# Editing a minibinder against a Bacillus DUF6877 family protein

The binder covered a mostly helical surface of a DUF6877 family protein from Bacillus, where a tryptophan and two tyrosines lay among arginines and glutamines. All structures were models, and computation rather than experiment decided whether an edit strengthened binding, weakened it or left it alone.

Target sequence: DKKSTQGSRKLQKQHLLIFEQNSYLKEKSENMDELNKIAHLLPFEVLTDIKSRLTDWIASGGSWDDPYIKQQFRYAKRVAERMEEMKNDKH

Starting minibinder, 89 residues: SKEIYKEKFEKTLKEVPGITEEQVEEVVEVAFEQVEKATSVRQVLQIILNLMKKVFKEQGIEWDDLDEETLRIINKLDPVMVEYFRSLQ

Modelled complex:
Amino acid sequence: DKKSTQGSRKLQKQHLLIFEQNSYLKEKSENMDELNKIAHLLPFEVLTDIKSRLTDWIASGGSWDDPYIKQQFRYAKRVAERMEEMKNDKH
Amino acid sequence: SKEIYKEKFEKTLKEVPGITEEQVEEVVEVAFEQVEKATSVRQVLQIILNLMKKVFKEQGIEWDDLDEETLRIINKLDPVMVEYFRSLQ
Repeated sequence: DKKSTQGSRKLQKQHLLIFEQNSYLKEKSENMDELNKIAHLLPFEVLTDIKSRLTDWIASGGSWDDPYIKQQFRYAKRVAERMEEMKNDKH
Repeated sequence: SKEIYKEKFEKTLKEVPGITEEQVEEVVEVAFEQVEKATSVRQVLQIILNLMKKVFKEQGIEWDDLDEETLRIINKLDPVMVEYFRSLQ
């Protein structure tokens, strides 16, 4: 059945689904890399909260490009910067 | 009850730098009305985001320029409304 016209369309659909899954995983990995780079600087409560918010947003059909996501990363980066300043005792 | 959620949401909203009492009253009224019609957590979060964007636009403040304190306060609003939304389900 692999050589029939219907079999060929089934394989094309399967290939498209695999491509979409790979694109999703790459986008998720790239966005989480940004958070993971600063995760060690964040209080546990902040990191946990942000991860939960990102997960809920994407799971509900949101996009990594949405303003809500950009807002969360901006907040995380500013918290990380403040925590670094506190380590330097420059209050 | 709804009044407990409104009180907590309002108190947190008043912490926002520069927000006026008129803006607080409008945001509280619209937020609760729209959240009651929402069908997902993402919609609840979007409602709050849109309302706060309007507040800062009226103040002439760019969304991308919000400082950490303001962003933290906005993030404190979300769980109040998500919890309220879930209580309606």

Each candidate made two edits to the template, meaning the best design so far, so explanations involving either edit alone are inferences. Edited residues always belong to the binder, and their contact partners to the target.

## 1. Positions 42 and 49

The first candidate had lysine in place of Arg42 and glycine in place of Leu49, both in helix 3. The arginine had rested against target Trp57 and hydrogen-bonded to Ser60, while the leucine met Tyr68. Computed binding went down. No reliable pose emerged to show why.

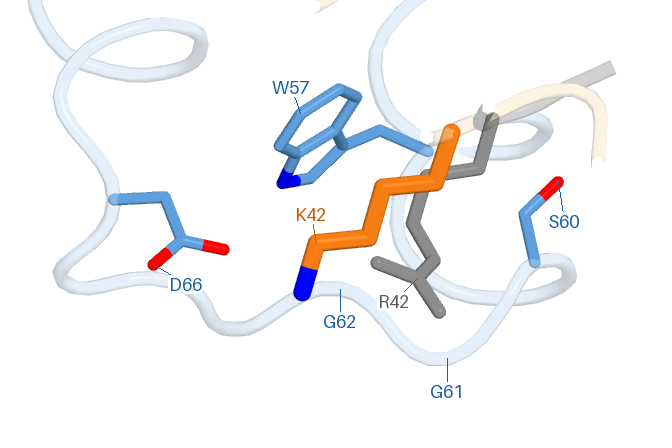
Lysine (orange) in place of binder Arg42 (gray), with target residues including Trp57 and Ser60 in blue. Dashes in these pictures mark polar contacts in a single prediction; some don't hold up in repeat predictions, and the text doesn't count them.

## 2. Positions 63 and 71

Leucine went in place of loop residue Trp63, which had touched target Gln71, and glutamine in place of Leu71, which had reached from helix 4 to target Gln71, Arg74 and Tyr75. This candidate came out behind in the prediction. Its placement was uncertain, but reduced nonpolar surface was a plausible cause.

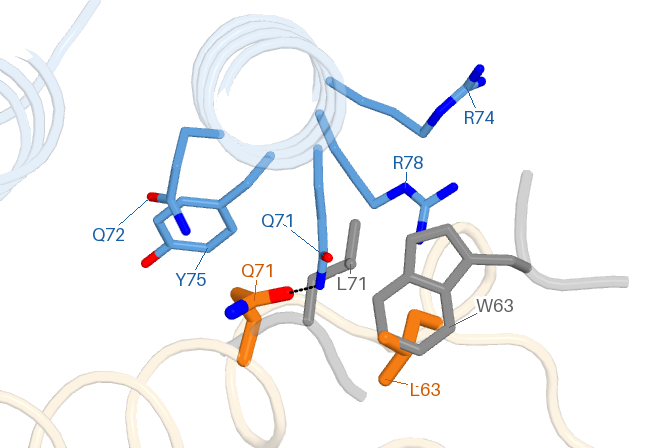
Leucine in place of Trp63 and glutamine in place of Leu71, near target Gln71, Arg74 and Tyr75.

## 3. Positions 64 and 67

The loop received tryptophan in place of both Asp64, a salt-bridge partner of target Arg74, and Asp67, which only grazed Arg78. Computed binding fell sharply. There was no dependable pose, though trading two acids for bulky rings probably suited these arginines poorly.

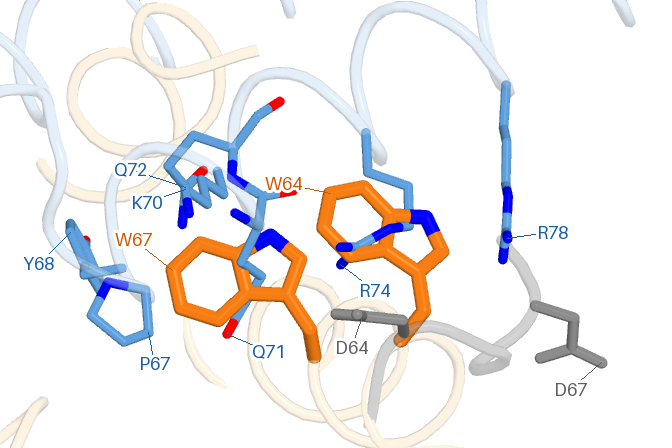
Tryptophan in place of Asp64 and Asp67, with target Arg74 and Arg78.

## 4. Positions 66 and 75

Next came phenylalanine in place of Leu66, whose loop backbone bonded to target Arg78, and aspartate in place of Asn75, which hydrogen-bonded from helix 4 to Arg53 and Gln72. The prediction put this pair far behind and left its position unresolved. Aspartate lacks asparagine's side-chain hydrogen-bond donor, which may have mattered.

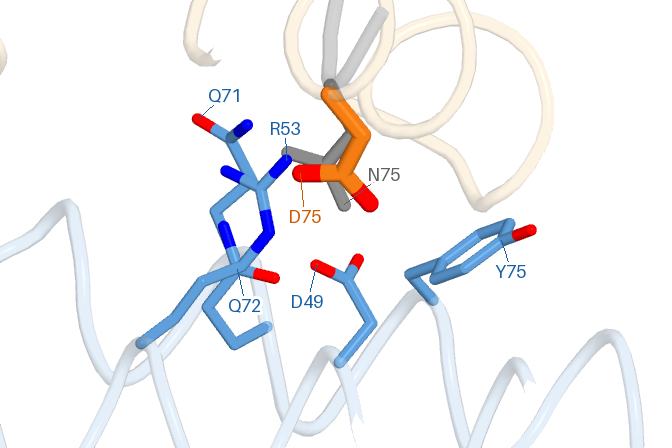
Aspartate in place of Asn75, with target Arg53 and Gln72.

## 5. Positions 42 and 72

Lysine stood in place of both Arg42, the partner of target Trp57 and Ser60, and Arg72, a helix 4 residue lying against Tyr75. Computed binding dropped. Both lysines kept those neighbours and Lys42 added target Gly62, but the hydrogen bonds to Ser60 disappeared, as did binder Glu68's packing against Arg78. Arginine's flat end group may have suited the tyrosine ring better.

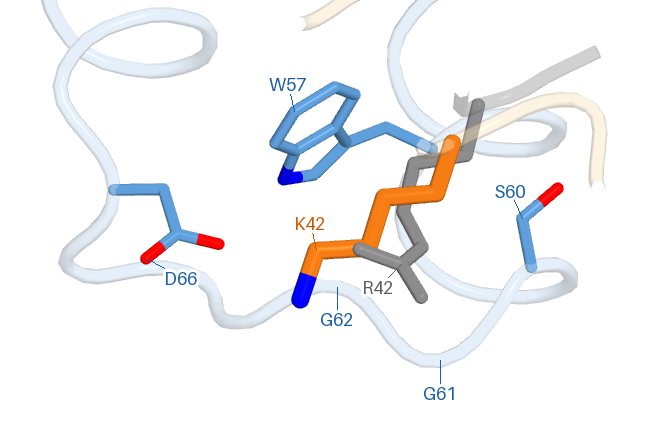
Lysine in place of Arg42, beside target Trp57, Ser60 and Gly62.

## 6. Positions 42 and 79

Lysine in place of Arg42, again at target Trp57 and Ser60, was paired with threonine in place of Pro79, which had brushed Arg53 from helix 4. The candidate came out ahead in the prediction and became the template.

Lys42 sat as in candidate 5, while Thr79 hydrogen-bonded to target Arg53 and binder Asp78 lost its salt bridge to that arginine. Since the lysine had also appeared in two setbacks, the threonine was the likelier contributor, perhaps through its new bond or because proline fits poorly within helices. It was never tested alone.

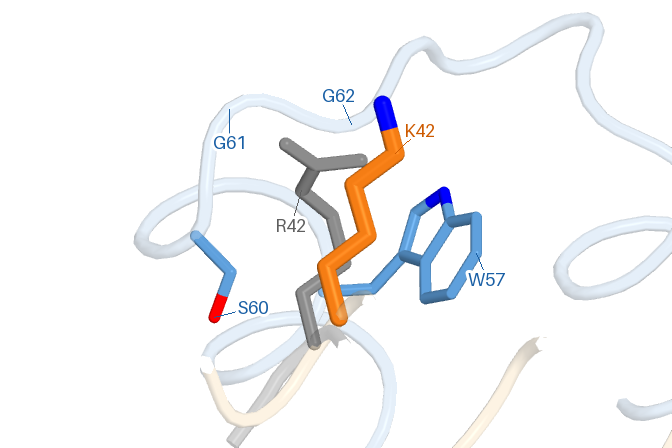
Lysine in place of Arg42, with target Trp57, Ser60, Gly61 and Gly62.

## 7. Positions 64 and 65

The loop took asparagine in place of Asp64 and lysine in place of Asp65. The former had bonded to target Arg74 and Arg78, and the latter had skimmed Arg78. Computed binding went down steeply. The binder adopted a different pose, with Asn64 just reaching target His40 and Lys65 lacking a stable partner. A more positive loop probably matched the arginines badly.

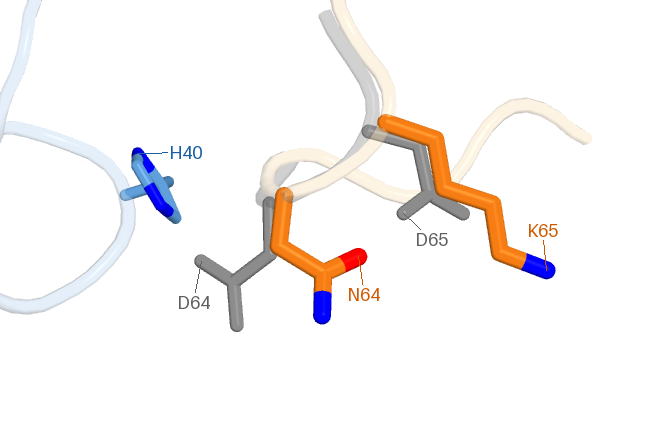
Asparagine in place of Asp64 and lysine in place of Asp65, with target His40.

## 8. Positions 45 and 75

This candidate carried phenylalanine in place of Leu45, which nestled against target Trp57 and Tyr68 from helix 3, and glutamate in place of Asn75, the partner of Arg53 and Gln72. It finished far behind in the prediction, without a trustworthy pose. Either larger side chain might have crowded the interface.

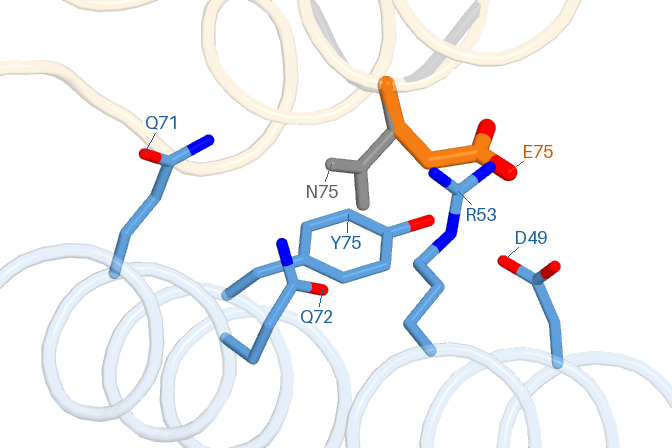
Glutamate in place of Asn75, near target Arg53 and Gln72.

## 9. Positions 68 and 71

Helix 4 received arginine in place of Glu68 and phenylalanine in place of Leu71. The glutamate had formed a salt bridge with target Arg82 and lain along Tyr75, Arg78 and Val79; the leucine had touched Arg74 and Tyr75. Computed binding plunged. No pose was convincing, but repulsion between arginines was a reasonable suspect.

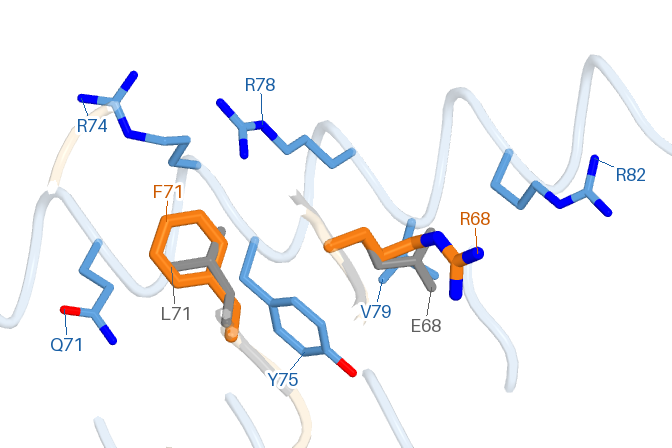
Arginine in place of Glu68 and phenylalanine in place of Leu71, with target Tyr75, Arg78 and Arg82.

## 10. Positions 42 and 68

Glutamine went in place of Lys42, which met target Trp57, Ser60 and Gly62, and tyrosine in place of Glu68, the partner of Arg82. The result was far behind in the prediction. Gln42 kept Trp57 and hydrogen-bonded to Ser60 and Gly62. The new tyrosine lay against Arg78, Val79 and Arg82 but offered no salt bridge, probably a costly loss. Binder Asp64 and Leu71 also stopped packing against Arg74.

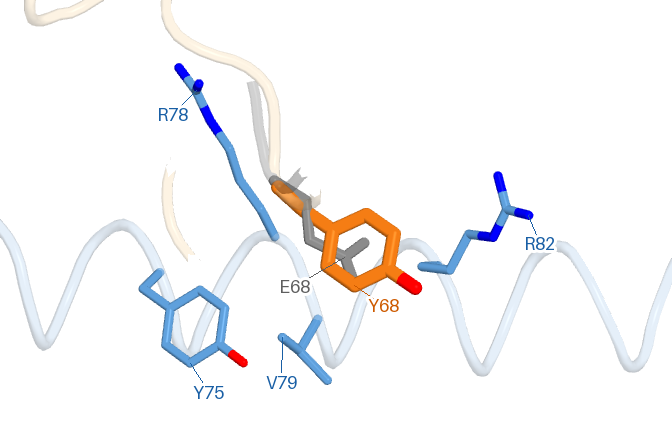
Tyrosine in place of Glu68, with target Arg78, Val79 and Arg82.

## 11. Positions 53 and 71

Leucine in place of Lys53, a helix 3 residue with no lasting target contact, accompanied tyrosine in place of Leu71, beside target Arg74 and Tyr75. Computed binding went down by a wide margin. Leu53 stayed unengaged, while the tyrosine kept both neighbours and added target Gln71, so the contacts did not explain the loss.

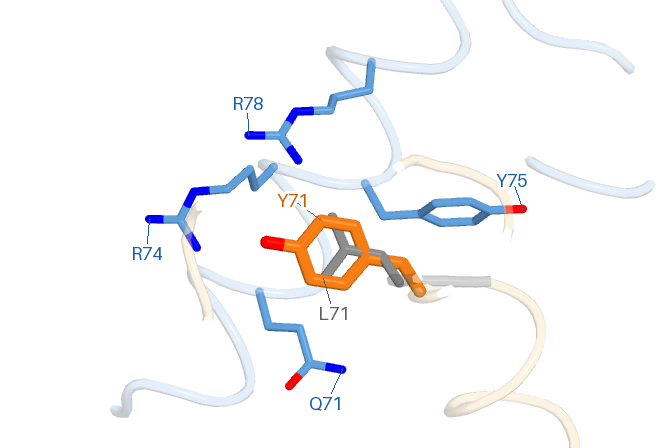
Tyrosine in place of Leu71, with target Gln71, Arg74 and Tyr75.

## 12. Positions 41 and 72

The edits were histidine in place of Val41, which lightly touched target Ser60 from helix 3, and aspartate in place of Arg72, which leaned on Tyr75. This candidate trailed far behind in the prediction and could not be placed reliably. A short acid may have covered the tyrosine ring poorly.

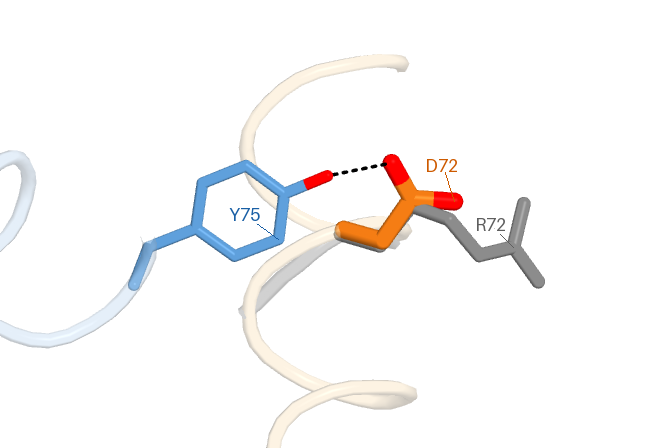
Aspartate in place of Arg72, beside target Tyr75.

## 13. Positions 49 and 65

Glycine went in place of Leu49, by now only grazing target Tyr68 and Gln71, and serine in place of Asp65, at the fringe of Arg78. Computed binding rose greatly, and both edits entered the template.

Gly49 had no steady partner, Ser65 still only skimmed Arg78, and binder Leu71 lost its packing against Arg74, none of which accounted for the gain. The same glycine had appeared in candidate 1, so the accompanying edit or the changed template apparently mattered.

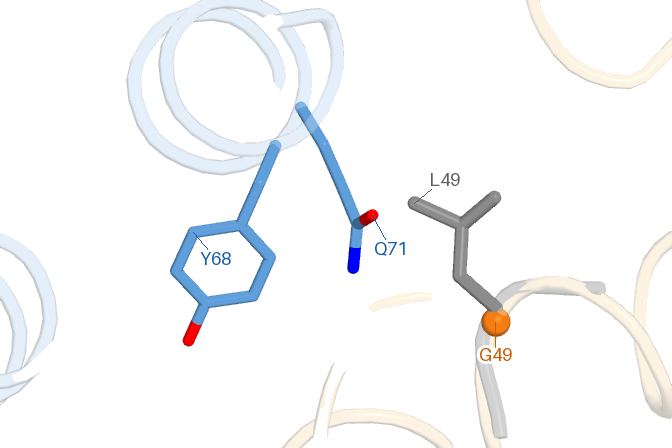
Glycine in place of Leu49, with target Tyr68 and Gln71.

## 14. Positions 41 and 71

Threonine in place of Val41, which brushed target Asp56 and Ser60, came with glutamate in place of Leu71, which rested on Tyr75. The prediction left this candidate far behind.

Thr41 packed against Asp56, and Glu71 kept Tyr75 while forming salt bridges with Arg74 and Arg78. Binder Asp78 and Thr79 gained bonds to target Arg53 and Asp49, respectively. However, binder Asp64 lost its salt bridge to Arg74 and its backbone bond to Arg78, suggesting that the new acid competed with the loop.

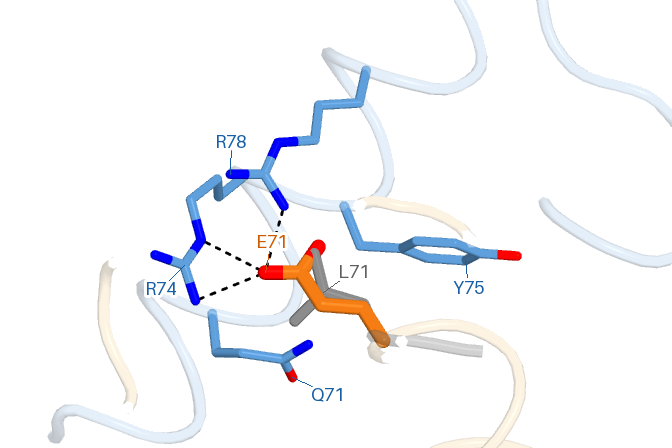
Glutamate in place of Leu71, among target Arg74, Tyr75 and Arg78.

## 15. Positions 63 and 66

The loop carried tyrosine in place of Trp63, which touched target Gln71, and tryptophan in place of Leu66, whose backbone bonded to Arg78. Computed binding held about level, and the template stayed. Tyr63 packed against and hydrogen-bonded to target Pro67 and Gln71, Trp66 kept the backbone bond, and binder Leu71 gained packing. Binder Asp64 lost its bond to Arg78, possibly offsetting those gains.

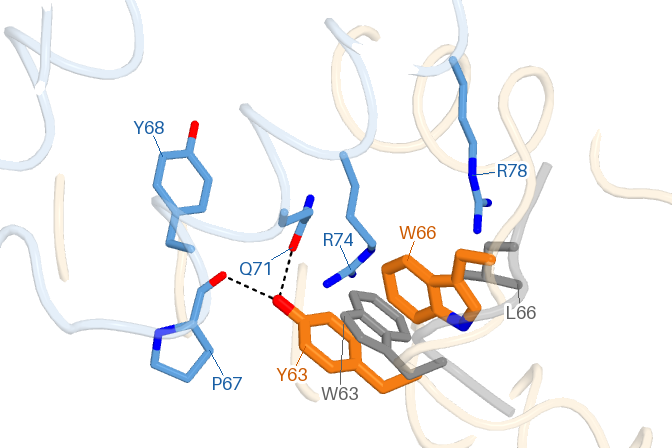
Tyrosine in place of Trp63 and tryptophan in place of Leu66, with target Pro67, Gln71 and Arg78.

## 16. Positions 41 and 86

Glutamate went in place of Val41, near target Asp56 and Ser60, and lysine in place of Arg86, which formed a salt bridge to Asp56 from helix 4. A large fall in computed binding followed. Glu41 put negative charge beside Asp56 while Lys86 let go of it, so repulsion likely replaced attraction. Binder Lys42 also lost a backbone bond to Ser60, and binder Gln46 its contact with Trp57.

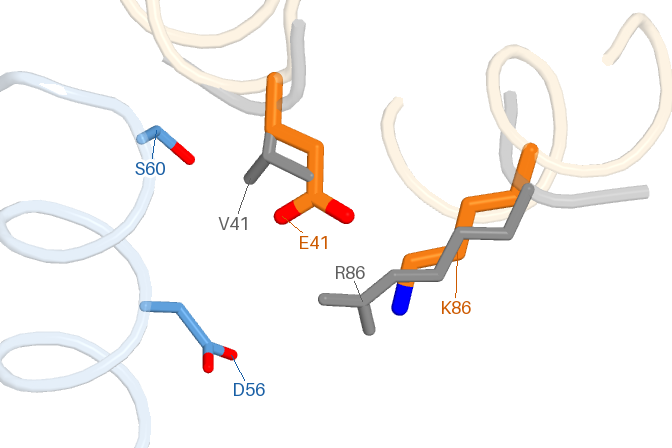
Glutamate in place of Val41 and lysine in place of Arg86, with target Asp56 and Ser60.

## 17. Positions 64 and 78

This candidate had isoleucine in place of Asp64, the partner of target Arg74 and Arg78, and leucine in place of Asp78, a helix 4 residue just reaching Arg53 and Tyr68. It came out far behind in the prediction. Although no pose was secure, isoleucine could not have kept the Arg74 salt bridge, a likely cost.

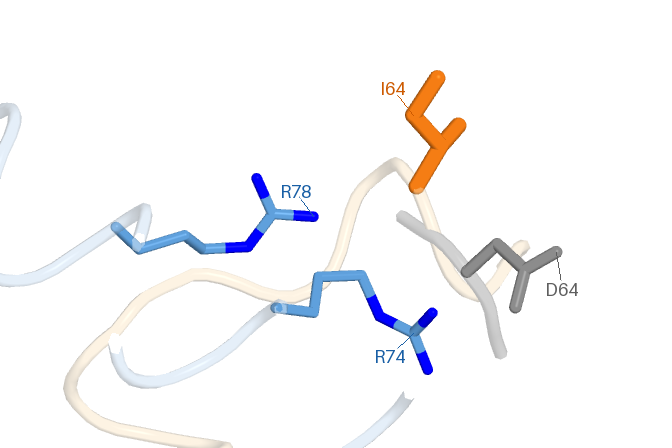
Isoleucine in place of Asp64, with target Arg74 and Arg78.

## 18. Positions 67 and 71

Asparagine in place of Asp67, at the edge of target Arg78, joined methionine in place of Leu71, against Tyr75. Computed binding was essentially unchanged, and neither edit was kept. Asn67 remained peripheral, Met71 spread across Arg74, Tyr75 and Arg78, and binder Trp63 gained a hydrogen bond to target Gln71. Flexible, nonpolar methionine seemed a fair substitute for leucine.

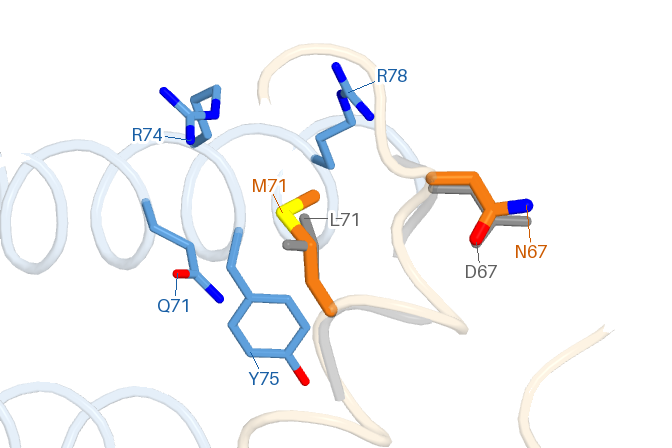
Methionine in place of Leu71 and asparagine in place of Asp67, with target Arg74, Tyr75 and Arg78.

## 19. Positions 66 and 68

Valine went in place of Leu66, backbone-bonded to target Arg78, and asparagine in place of Glu68, which touched Tyr75 and Val79 and paired with Arg82. Computed binding went down heavily. Val66's backbone bonded to Arg74 instead, while Asn68 hydrogen-bonded to Tyr75's backbone and touched Arg78. Binder Asp64 also switched its backbone bond to Arg74. The salt bridges to Arg74 and Arg82 both vanished, which probably explained much of the drop.

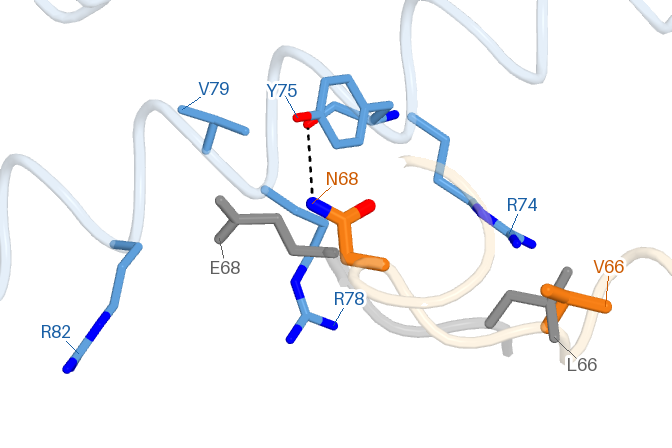
Asparagine in place of Glu68 and valine in place of Leu66, with target Arg74, Tyr75, Arg78 and Arg82.

## The resulting design and what the target favored

Candidate 13 was the best overall, far ahead of the start in the prediction and with a confidently modelled interface. It carried lysine in place of Arg42, glycine in place of Leu49, serine in place of Asp65 and threonine in place of Pro79.

Final sequence: SKEIYKEKFEKTLKEVPGITEEQVEEVVEVAFEQVEKATSVKQVLQIIGNLMKKVFKEQGIEWDSLDEETLRIINKLDTVMVEYFRSLQ

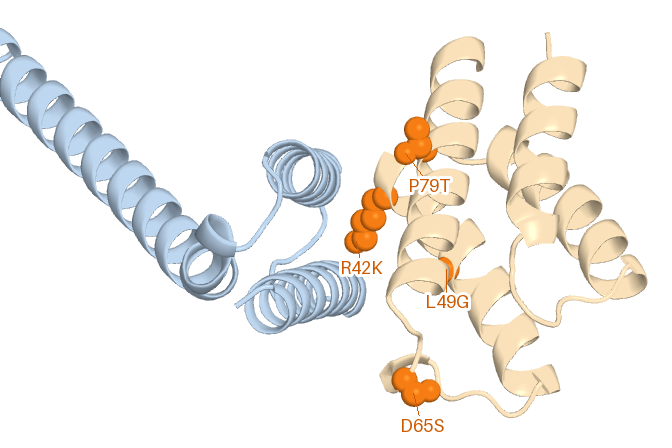
The final complex, with the target pale blue, the binder pale orange and side chains that differ from the start as orange spheres.

The predictions favored well-placed charges: acids at binder positions 64 and 68 facing target Arg74 and Arg82, and arginine at 86 facing Asp56. They also favored covering the target's aromatic rings, with binder Lys42, Leu45 and Gln46 around Trp57, and with arginine at 72 and leucine or methionine at 71 against Tyr75. Small polar side chains, binder Asn75 and Thr79, served the target's Arg53 and Gln72 patch. The loop tolerated tyrosine at 63 together with tryptophan at 66, where the contact ran through the backbone.

With the caution that edits always came in pairs, the predictions argued against removing either key acid, adding acids at binder positions 41, 71, 72 or 75, or putting an aromatic ring at 71. Extra contacts alone were no guarantee of better computed binding.